# Editing a nanobody against an HTH LytTR-type domain-containing protein

The starting design was a 123-residue nanobody that laid its CDR2 and CDR3 loops against the HTH LytTR-type domain-containing protein of Intestinibaculum porci. None of these binders was made or assayed; structures and outcomes alike were computed.

Target sequence: MMKIIDMNQMKEIKLEKHEIIYTESYLNTLHIYTAKAHYTIKGHLPAFCEQASLVRVHESYAINLRYLYDFDNHDVFLLNYDVRLPIGITYRTTFQDAYKHYFEE

Starting nanobody: QVQLVESGGGLVQAGGSLRLSCAASGRSISTYTMAWFRQAPGKEREFVAAVRKDDIALYADSVKGRFTISRDNAKNTVFLQMNSLKPEDTAVYYCAALRGVRGAKNPSGYQYWGQGTQVTVSS

Backbone model:
Amino acid sequence: MMKIIDMNQMKEIKLEKHEIIYTESYLNTLHIYTAKAHYTIKGHLPAFCEQASLVRVHESYAINLRYLYDFDNHDVFLLNYDVRLPIGITYRTTFQDAYKHYFEE
Amino acid sequence: QVQLVESGGGLVQAGGSLRLSCAASGRSISTYTMAWFRQAPGKEREFVAAVRKDDIALYADSVKGRFTISRDNAKNTVFLQMNSLKPEDTAVYYCAALRGVRGAKNPSGYQYWGQGTQVTVSS
């Protein structure tokens, strides 16, 4: 259970980690995407990833492996190819290690 | 080495239900994505449903809402509950196992396969 202050509703929202599909960083805000809603909070992606158990795949993106469907050398695909996000060159090893730990170990 | 054996197939009238089972041996299925594929005569093997090791299920559009995949890791078994069956569901149903999730809807990614069980839906 996480508590966030959604900038759009200007109130505290209770959010389960498993509901988060992915998060996008833009300026000093994080856009948190779930199946039911999109939330916007102030924050920084590295700290939020640690708190929310997300995996960095790009300077601007972190994903929940729960929703990972496929990937290649350039992109991850979430939700049956509905969401395509790039894999940053500097994040390839981080993502591959997280994938192996989550799915293959 | 994972051996997979399907059971529960048979003849059923349209609108009926069947429950398929896939018993695994050799290794625990707990670390695998488990899936059902089906193949009708003259057609390519097609994806039906998969359940990941973290219990996230995937379904082909043609079976959503009618079929439910589940797993029981303690019994090393995977199930496919098939409700509201239609004649177009007639096929041999195969259980399969995949390490990881990459390409879970593509049969070419699956390492282990059962020999299949026939499901025939009469009108």

Residues are numbered sequentially along each chain, without an antibody scheme. From CDR2, Arg52 hydrogen-bonded to the target backbone around Arg66, while Lys53 and Asp54 met the target's last helix at Tyr102. From CDR3, Val101 sat among hydrophobic side chains, Arg102 formed a salt bridge with target Asp70, and Lys105 reached target Tyr69 and Asn80. Each variant was built on, and compared with, the best design so far, called the template.

## V101S

Binder Val101 rested against target Leu68, Tyr99 and Phe103. Introducing V101S raised the predicted affinity, and the variant became the template. Serine kept the Phe103 contact and a backbone hydrogen bond to Tyr99, while the backbones of binder Gly103 and Lys105 gained bonds to target Tyr69. The smaller side chain probably let CDR3 settle against the target's strand.

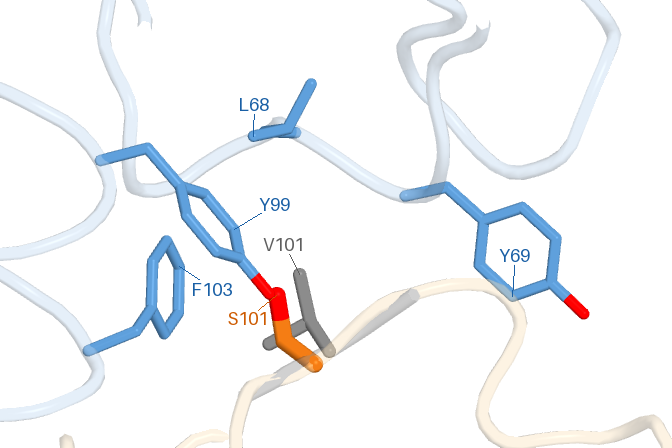
V101S beside target Leu68, Tyr69, Tyr99 and Phe103, with the old side chain gray, the new one orange and target residues blue. These views use one predicted model apiece and draw its polar contacts as dashes; some don't hold up in repeat predictions, and the text doesn't count them.

## T31R + R52N + A57T

Binder Thr31 only grazed target Phe103 and Glu105, and Ala57 had no steady partner. Binder Arg52 bonded to the backbone of target Leu65, Arg66 and Leu68 and leaned on Phe103. With these edits, predicted binding went up sharply, and all three entered the template.

Arg31 hydrogen-bonded to the target backbone at Tyr102 and Glu105, Asn52 kept the Arg66 bond, and the Thr57 backbone bonded to target Tyr69. Arg31 seemed to take over bonds that binder Lys53 gave up. Arginine suits the exposed carbonyls at a helix end, but no edit could be credited separately.

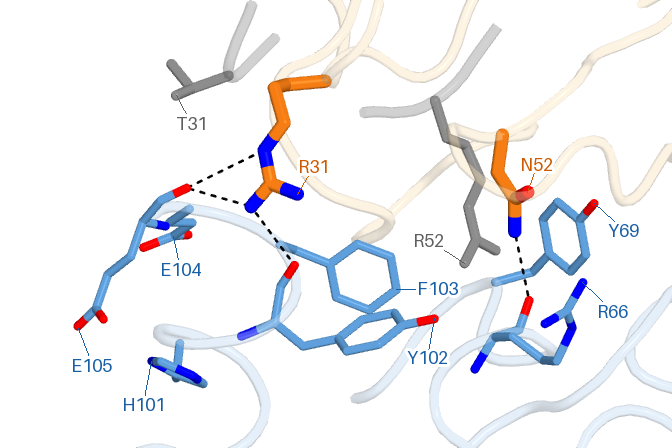
R52N and T31R with target Arg66, Tyr69 and His101 through Glu105.

## K53F + L58Q + K105L

Binder Lys53 lay against target Tyr102 and Phe103, Leu58 against target Tyr69 and Asn80, and Lys105 against target Tyr81. Predicted affinity worsened greatly, and the template stood. Phe53 kept the same partners, Gln58 added target Leu79 and a bond to the Asn80 backbone, and Leu105 spread onto target Tyr69 and Asn80. These contacts did not explain the loss; removing two positive charges or making position 58 polar may have contributed.

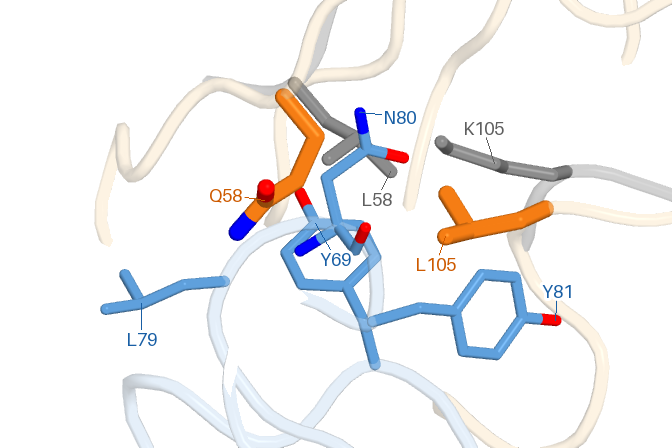
L58Q and K105L with target Tyr69, Leu79, Asn80 and Tyr81.

## R102L

Binder Arg102 lay on target Phe71 and hydrogen-bonded to its backbone. In the leucine mutant, modelled binding was much diminished, so arginine stayed. Leucine still touched Phe71 but lost the hydrogen bond, and the backbone bond between binder Ala104 and target Tyr69 went too. Arginine's polar tip apparently helped pin the loop to the strand.

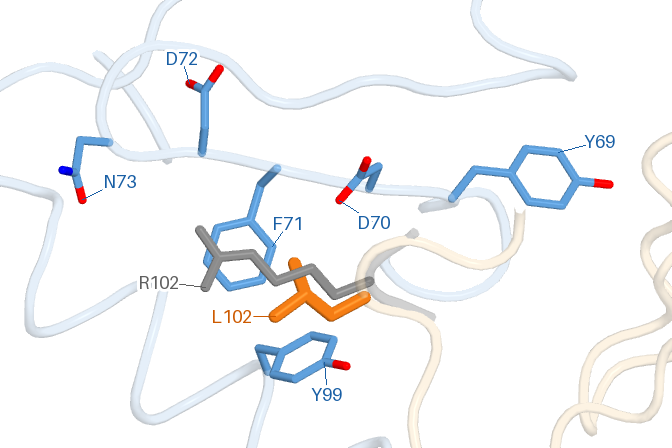
R102L with target Tyr69 through Asn73 and Tyr99.

## L58N

Binder Leu58 covered target Tyr69 and Asn80. The prediction placed L58N far below the template, and it was dropped. Asparagine kept both neighbours and even hydrogen-bonded to Asn80. That bond probably could not repay the cost of stripping water from an amide and losing hydrophobic cover for the tyrosine ring.

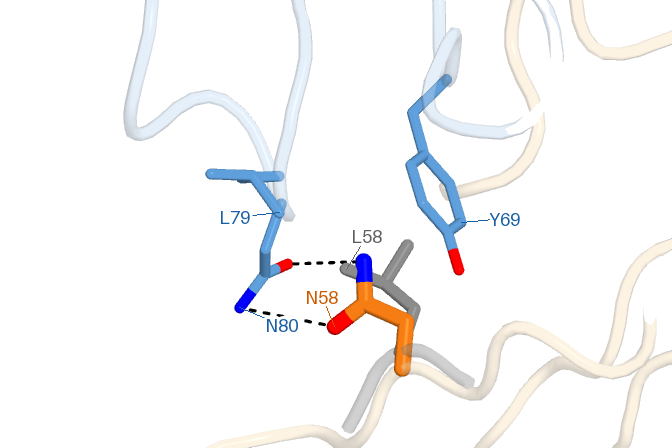
L58N with target Tyr69, Leu79 and Asn80.

## K53H + D54N + G103T

Binder Lys53 touched target Tyr102 and Phe103, Asp54 hydrogen-bonded to target Arg66 and Tyr102, and the Gly103 backbone bonded to target Asp70. Introducing these edits lowered the expected affinity steeply, and none was kept. The variant could not be placed reliably, so its contacts were unknown. Lost charges in CDR2 or crowding at the former glycine were both plausible causes.

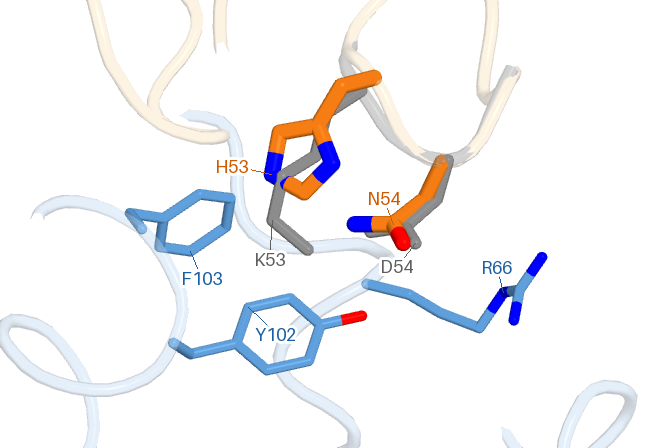
D54N and K53H, with the variant laid onto the template's pose, near target Arg66, Tyr102 and Phe103.

## R31K + S101V + K105R

Binder Arg31 bonded to the target backbone at Tyr102 and Glu105, Ser101 did so at Leu68, and Lys105 touched target Tyr81. Computed binding went down with this combination, leaving the template unchanged. Lys31 held only Glu105, Val101 traded the Leu68 bond for packing, and Arg105 gained a bond to target Asn80. Binder Ala104 lost its backbone bond to target Tyr69, consistent with valine displacing the loop, although the edits were not separated.

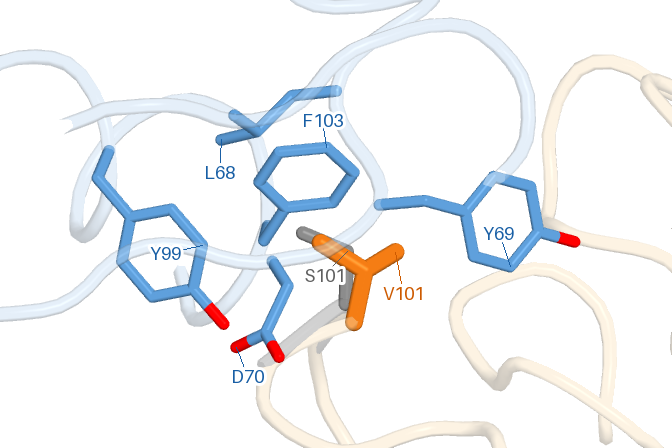
S101V with target Leu68, Tyr69, Asp70, Tyr99 and Phe103.

## N52H + D54T + L58I

Binder Asn52 and Asp54 both bonded to target Arg66, Asp54 also held target Tyr102, and Leu58 met target Tyr69 and Asn80. Modelled affinity worsened markedly, and the variant was set aside. The nanobody sat differently, with His52 on target Phe71, Thr54 along target Phe71 to Asn73, and Ile58 on target Glu104. The polar CDR2 contacts may have been setting its orientation, but the shift obscured each edit's share.

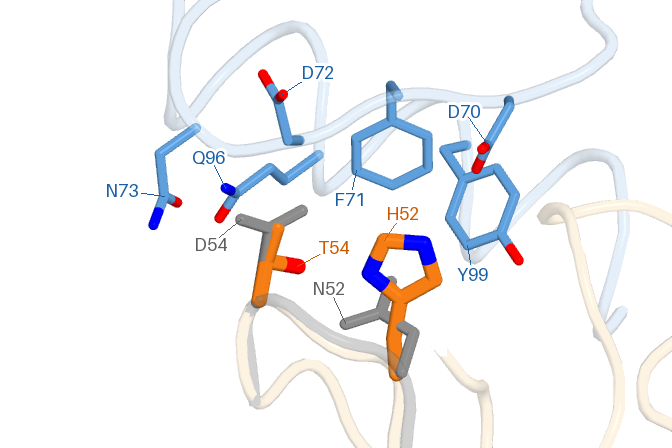
D54T and N52H, with the template laid onto the variant's pose, near target Asp70 through Asn73, Gln96 and Tyr99.

## L58I

Here binder Leu58, against target Tyr69 and Asn80, was changed alone. The mutant showed enhanced predicted binding and became the template. Isoleucine kept both contacts and reached target Leu79, while binder Asn52 gained a backbone bond to target Tyr69 and Lys105 bonded to target Asn80. Branching nearer the backbone seemed to fit this patch better while keeping it hydrophobic. The preceding loss therefore probably involved N52H or D54T.

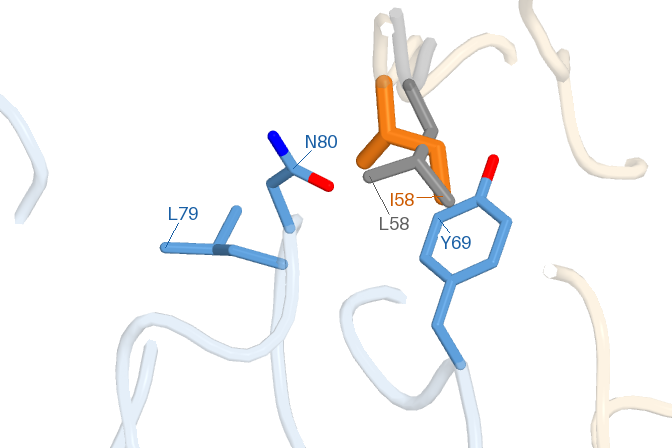
L58I with target Tyr69, Leu79 and Asn80.

## R102S + A104P + K105R

Binder Arg102 held target Phe71, Ala104 paired backbone to backbone with target Tyr69, and Lys105 met target Asn80 and Tyr81. The calculation put this variant far below the template, which was retained. No dependable binding arrangement emerged. Serine lacks arginine's reach, and proline restricts the backbone and has no amide hydrogen, so either could have loosened CDR3 from the strand.

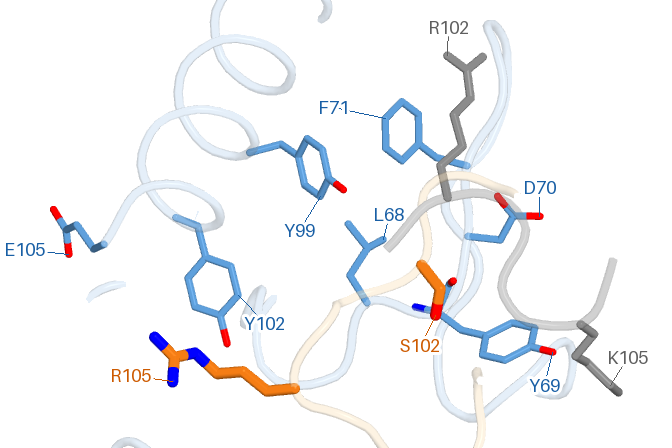
R102S and K105R with target Leu68 through Phe71, Tyr99, Tyr102 and Glu105.

## Y59N

Binder Tyr59 used its backbone to hydrogen-bond to target Asn80. Introducing Y59N left predicted affinity about the same, and the template kept tyrosine. Asparagine made the same bond, suggesting that the ring contributed little to the interface.

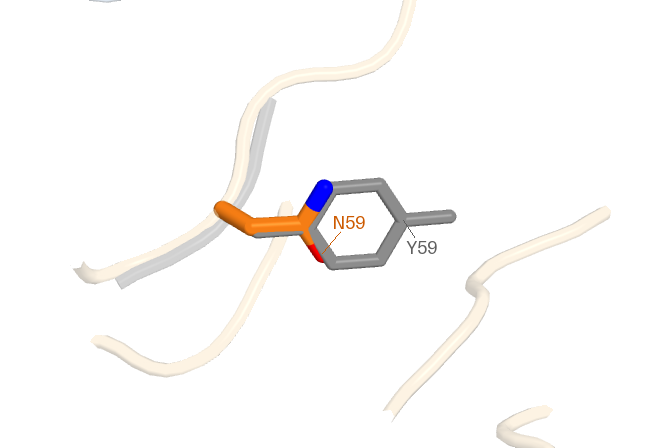
Y59N, with no target residue near enough to be drawn.

## G100W

Binder Gly100 just brushed target Tyr99 and Phe103. With tryptophan there, expected binding fell a long way, so glycine remained. The indole lay against target Phe103 and Glu104, but binder Ser101 lost its packing against target Leu68 and its backbone bond to Asp70. Binder Asp54 also stopped packing against target Tyr102. Added bulk, or the loss of glycine's flexibility, probably disturbed the loop's seating.

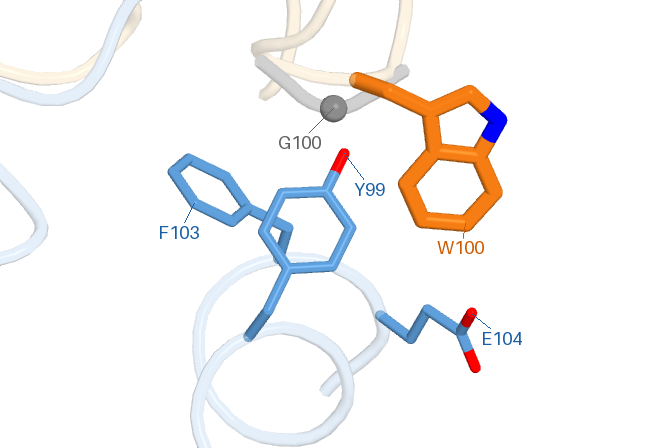
G100W with target Tyr99, Phe103 and Glu104.

## I58F + R102I + A104M

Binder Ile58 touched target Tyr69, Leu79 and Asn80, while Arg102 and Ala104 bonded to the target backbone at Phe71 and Tyr69, respectively. Computed affinity worsened severely, and the edits were discarded. Phe58 retained only Tyr69. Ile102 and Met104 still lay against the strand, but both of those hydrogen bonds were gone, as were the backbone bonds from binder Asn52 and Ile56 to target Tyr69. Hydrophobic contact apparently could not replace this network.

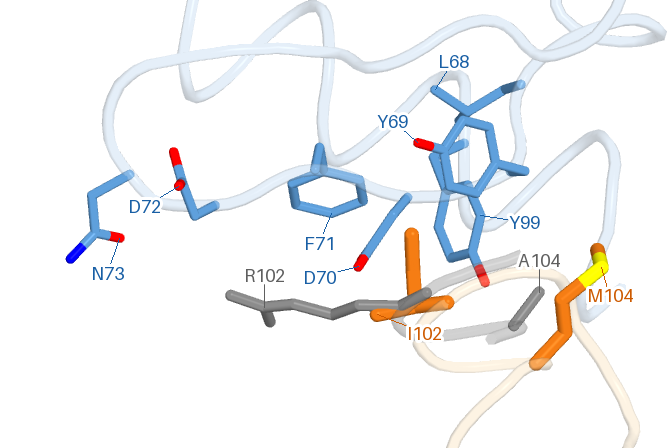
R102I and A104M with target Leu68 through Asn73 and Tyr99.

## I56V

Binder Ile56 rested on target Tyr67 and Tyr69, with a backbone bond to the latter. Predicted binding was roughly preserved in the valine mutant, and the template kept isoleucine. Valine made the same contacts, so the extra carbon appeared dispensable.

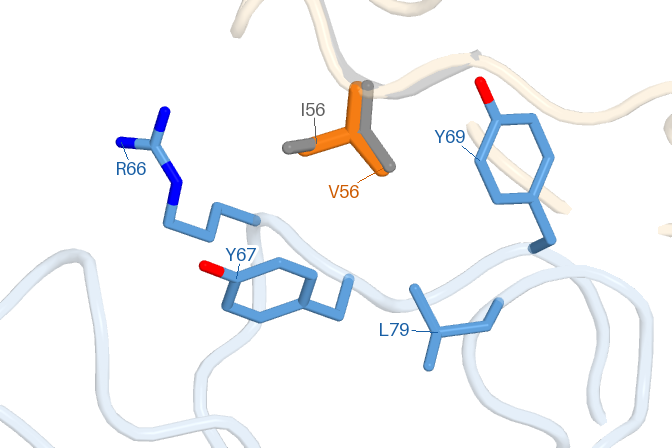
I56V with target Arg66, Tyr67, Tyr69 and Leu79.

## S101N

Binder Ser101 nestled against target Leu68 and Phe103, its hydroxyl bonding to the Leu68 backbone and its own backbone to target Asp70 and Tyr99. The prediction placed S101N far below the template, and serine stayed. Asparagine kept the Leu68 and Tyr99 bonds but lost the Leu68 packing and the Asp70 bond. Although neighbouring binder residues gained backbone bonds, the amide was probably too large for this spot.

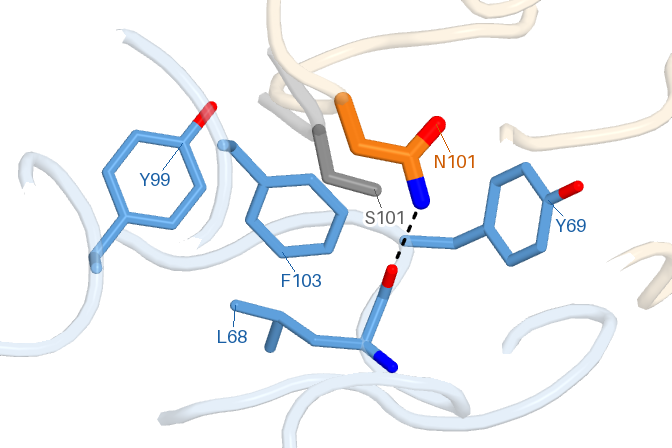
S101N with target Leu68, Tyr69, Tyr99 and Phe103.

## S101A

This edit removed the hydroxyl through which binder Ser101 bonded to target Leu68. Introducing it kept modelled affinity about level, and the template was unchanged. Alanine touched target Leu68, Tyr69 and Phe103 and preserved the backbone bonds to Asp70 and Tyr99. Taken with valine and asparagine, this suggested that small size mattered more than the hydroxyl.

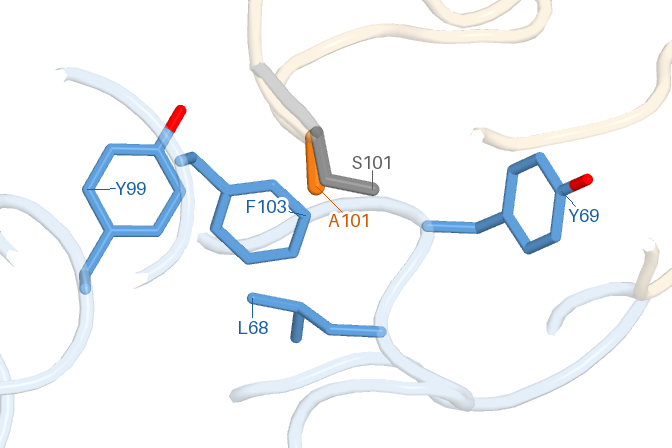
S101A with target Leu68, Tyr69, Tyr99 and Phe103.

## The resulting design and what the target wants

The best design carried T31R + R52N + A57T + L58I + V101S and was predicted to bind far better than the start, with a confidently modelled interface.

Final nanobody: QVQLVESGGGLVQAGGSLRLSCAASGRSISRYTMAWFRQAPGKEREFVAAVNKDDITIYADSVKGRFTISRDNAKNTVFLQMNSLKPEDTAVYYCAALRGSRGAKNPSGYQYWGQGTQVTVSS

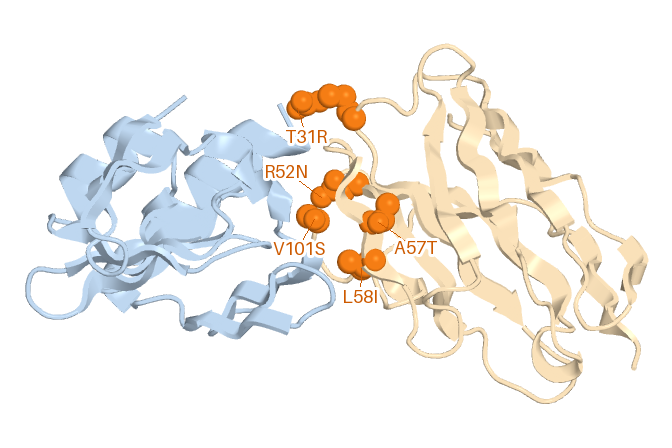
The whole final complex, with the target pale blue, the binder pale orange and side chains that differ from the start as orange spheres.

The predictions favored a CDR3 that lay close enough to hydrogen-bond along the target's Tyr69 to Phe71 strand. On the binder, that meant glycine at 100, serine or alanine at 101, and arginine at 102 to reach the target backbone. Binder position 58 did best with an aliphatic side chain, preferably isoleucine, against target Tyr69, Leu79 and Asn80.

Binder Arg31, Asn52, Lys53 and Asp54 held the target's helices around Arg66 and Tyr102, and binder Gly103, Ala104 and Lys105 extended the CDR3 contact, though these were only ever changed in combinations. Binder positions 56 and 59 tolerated valine and asparagine, respectively.

The predictions argued against bulk at binder positions 100 and 101, an amide at 58, and a hydrophobic replacement for Arg102. They gave little reward for extra side-chain contact when it came at the expense of hydrogen bonds to the strand.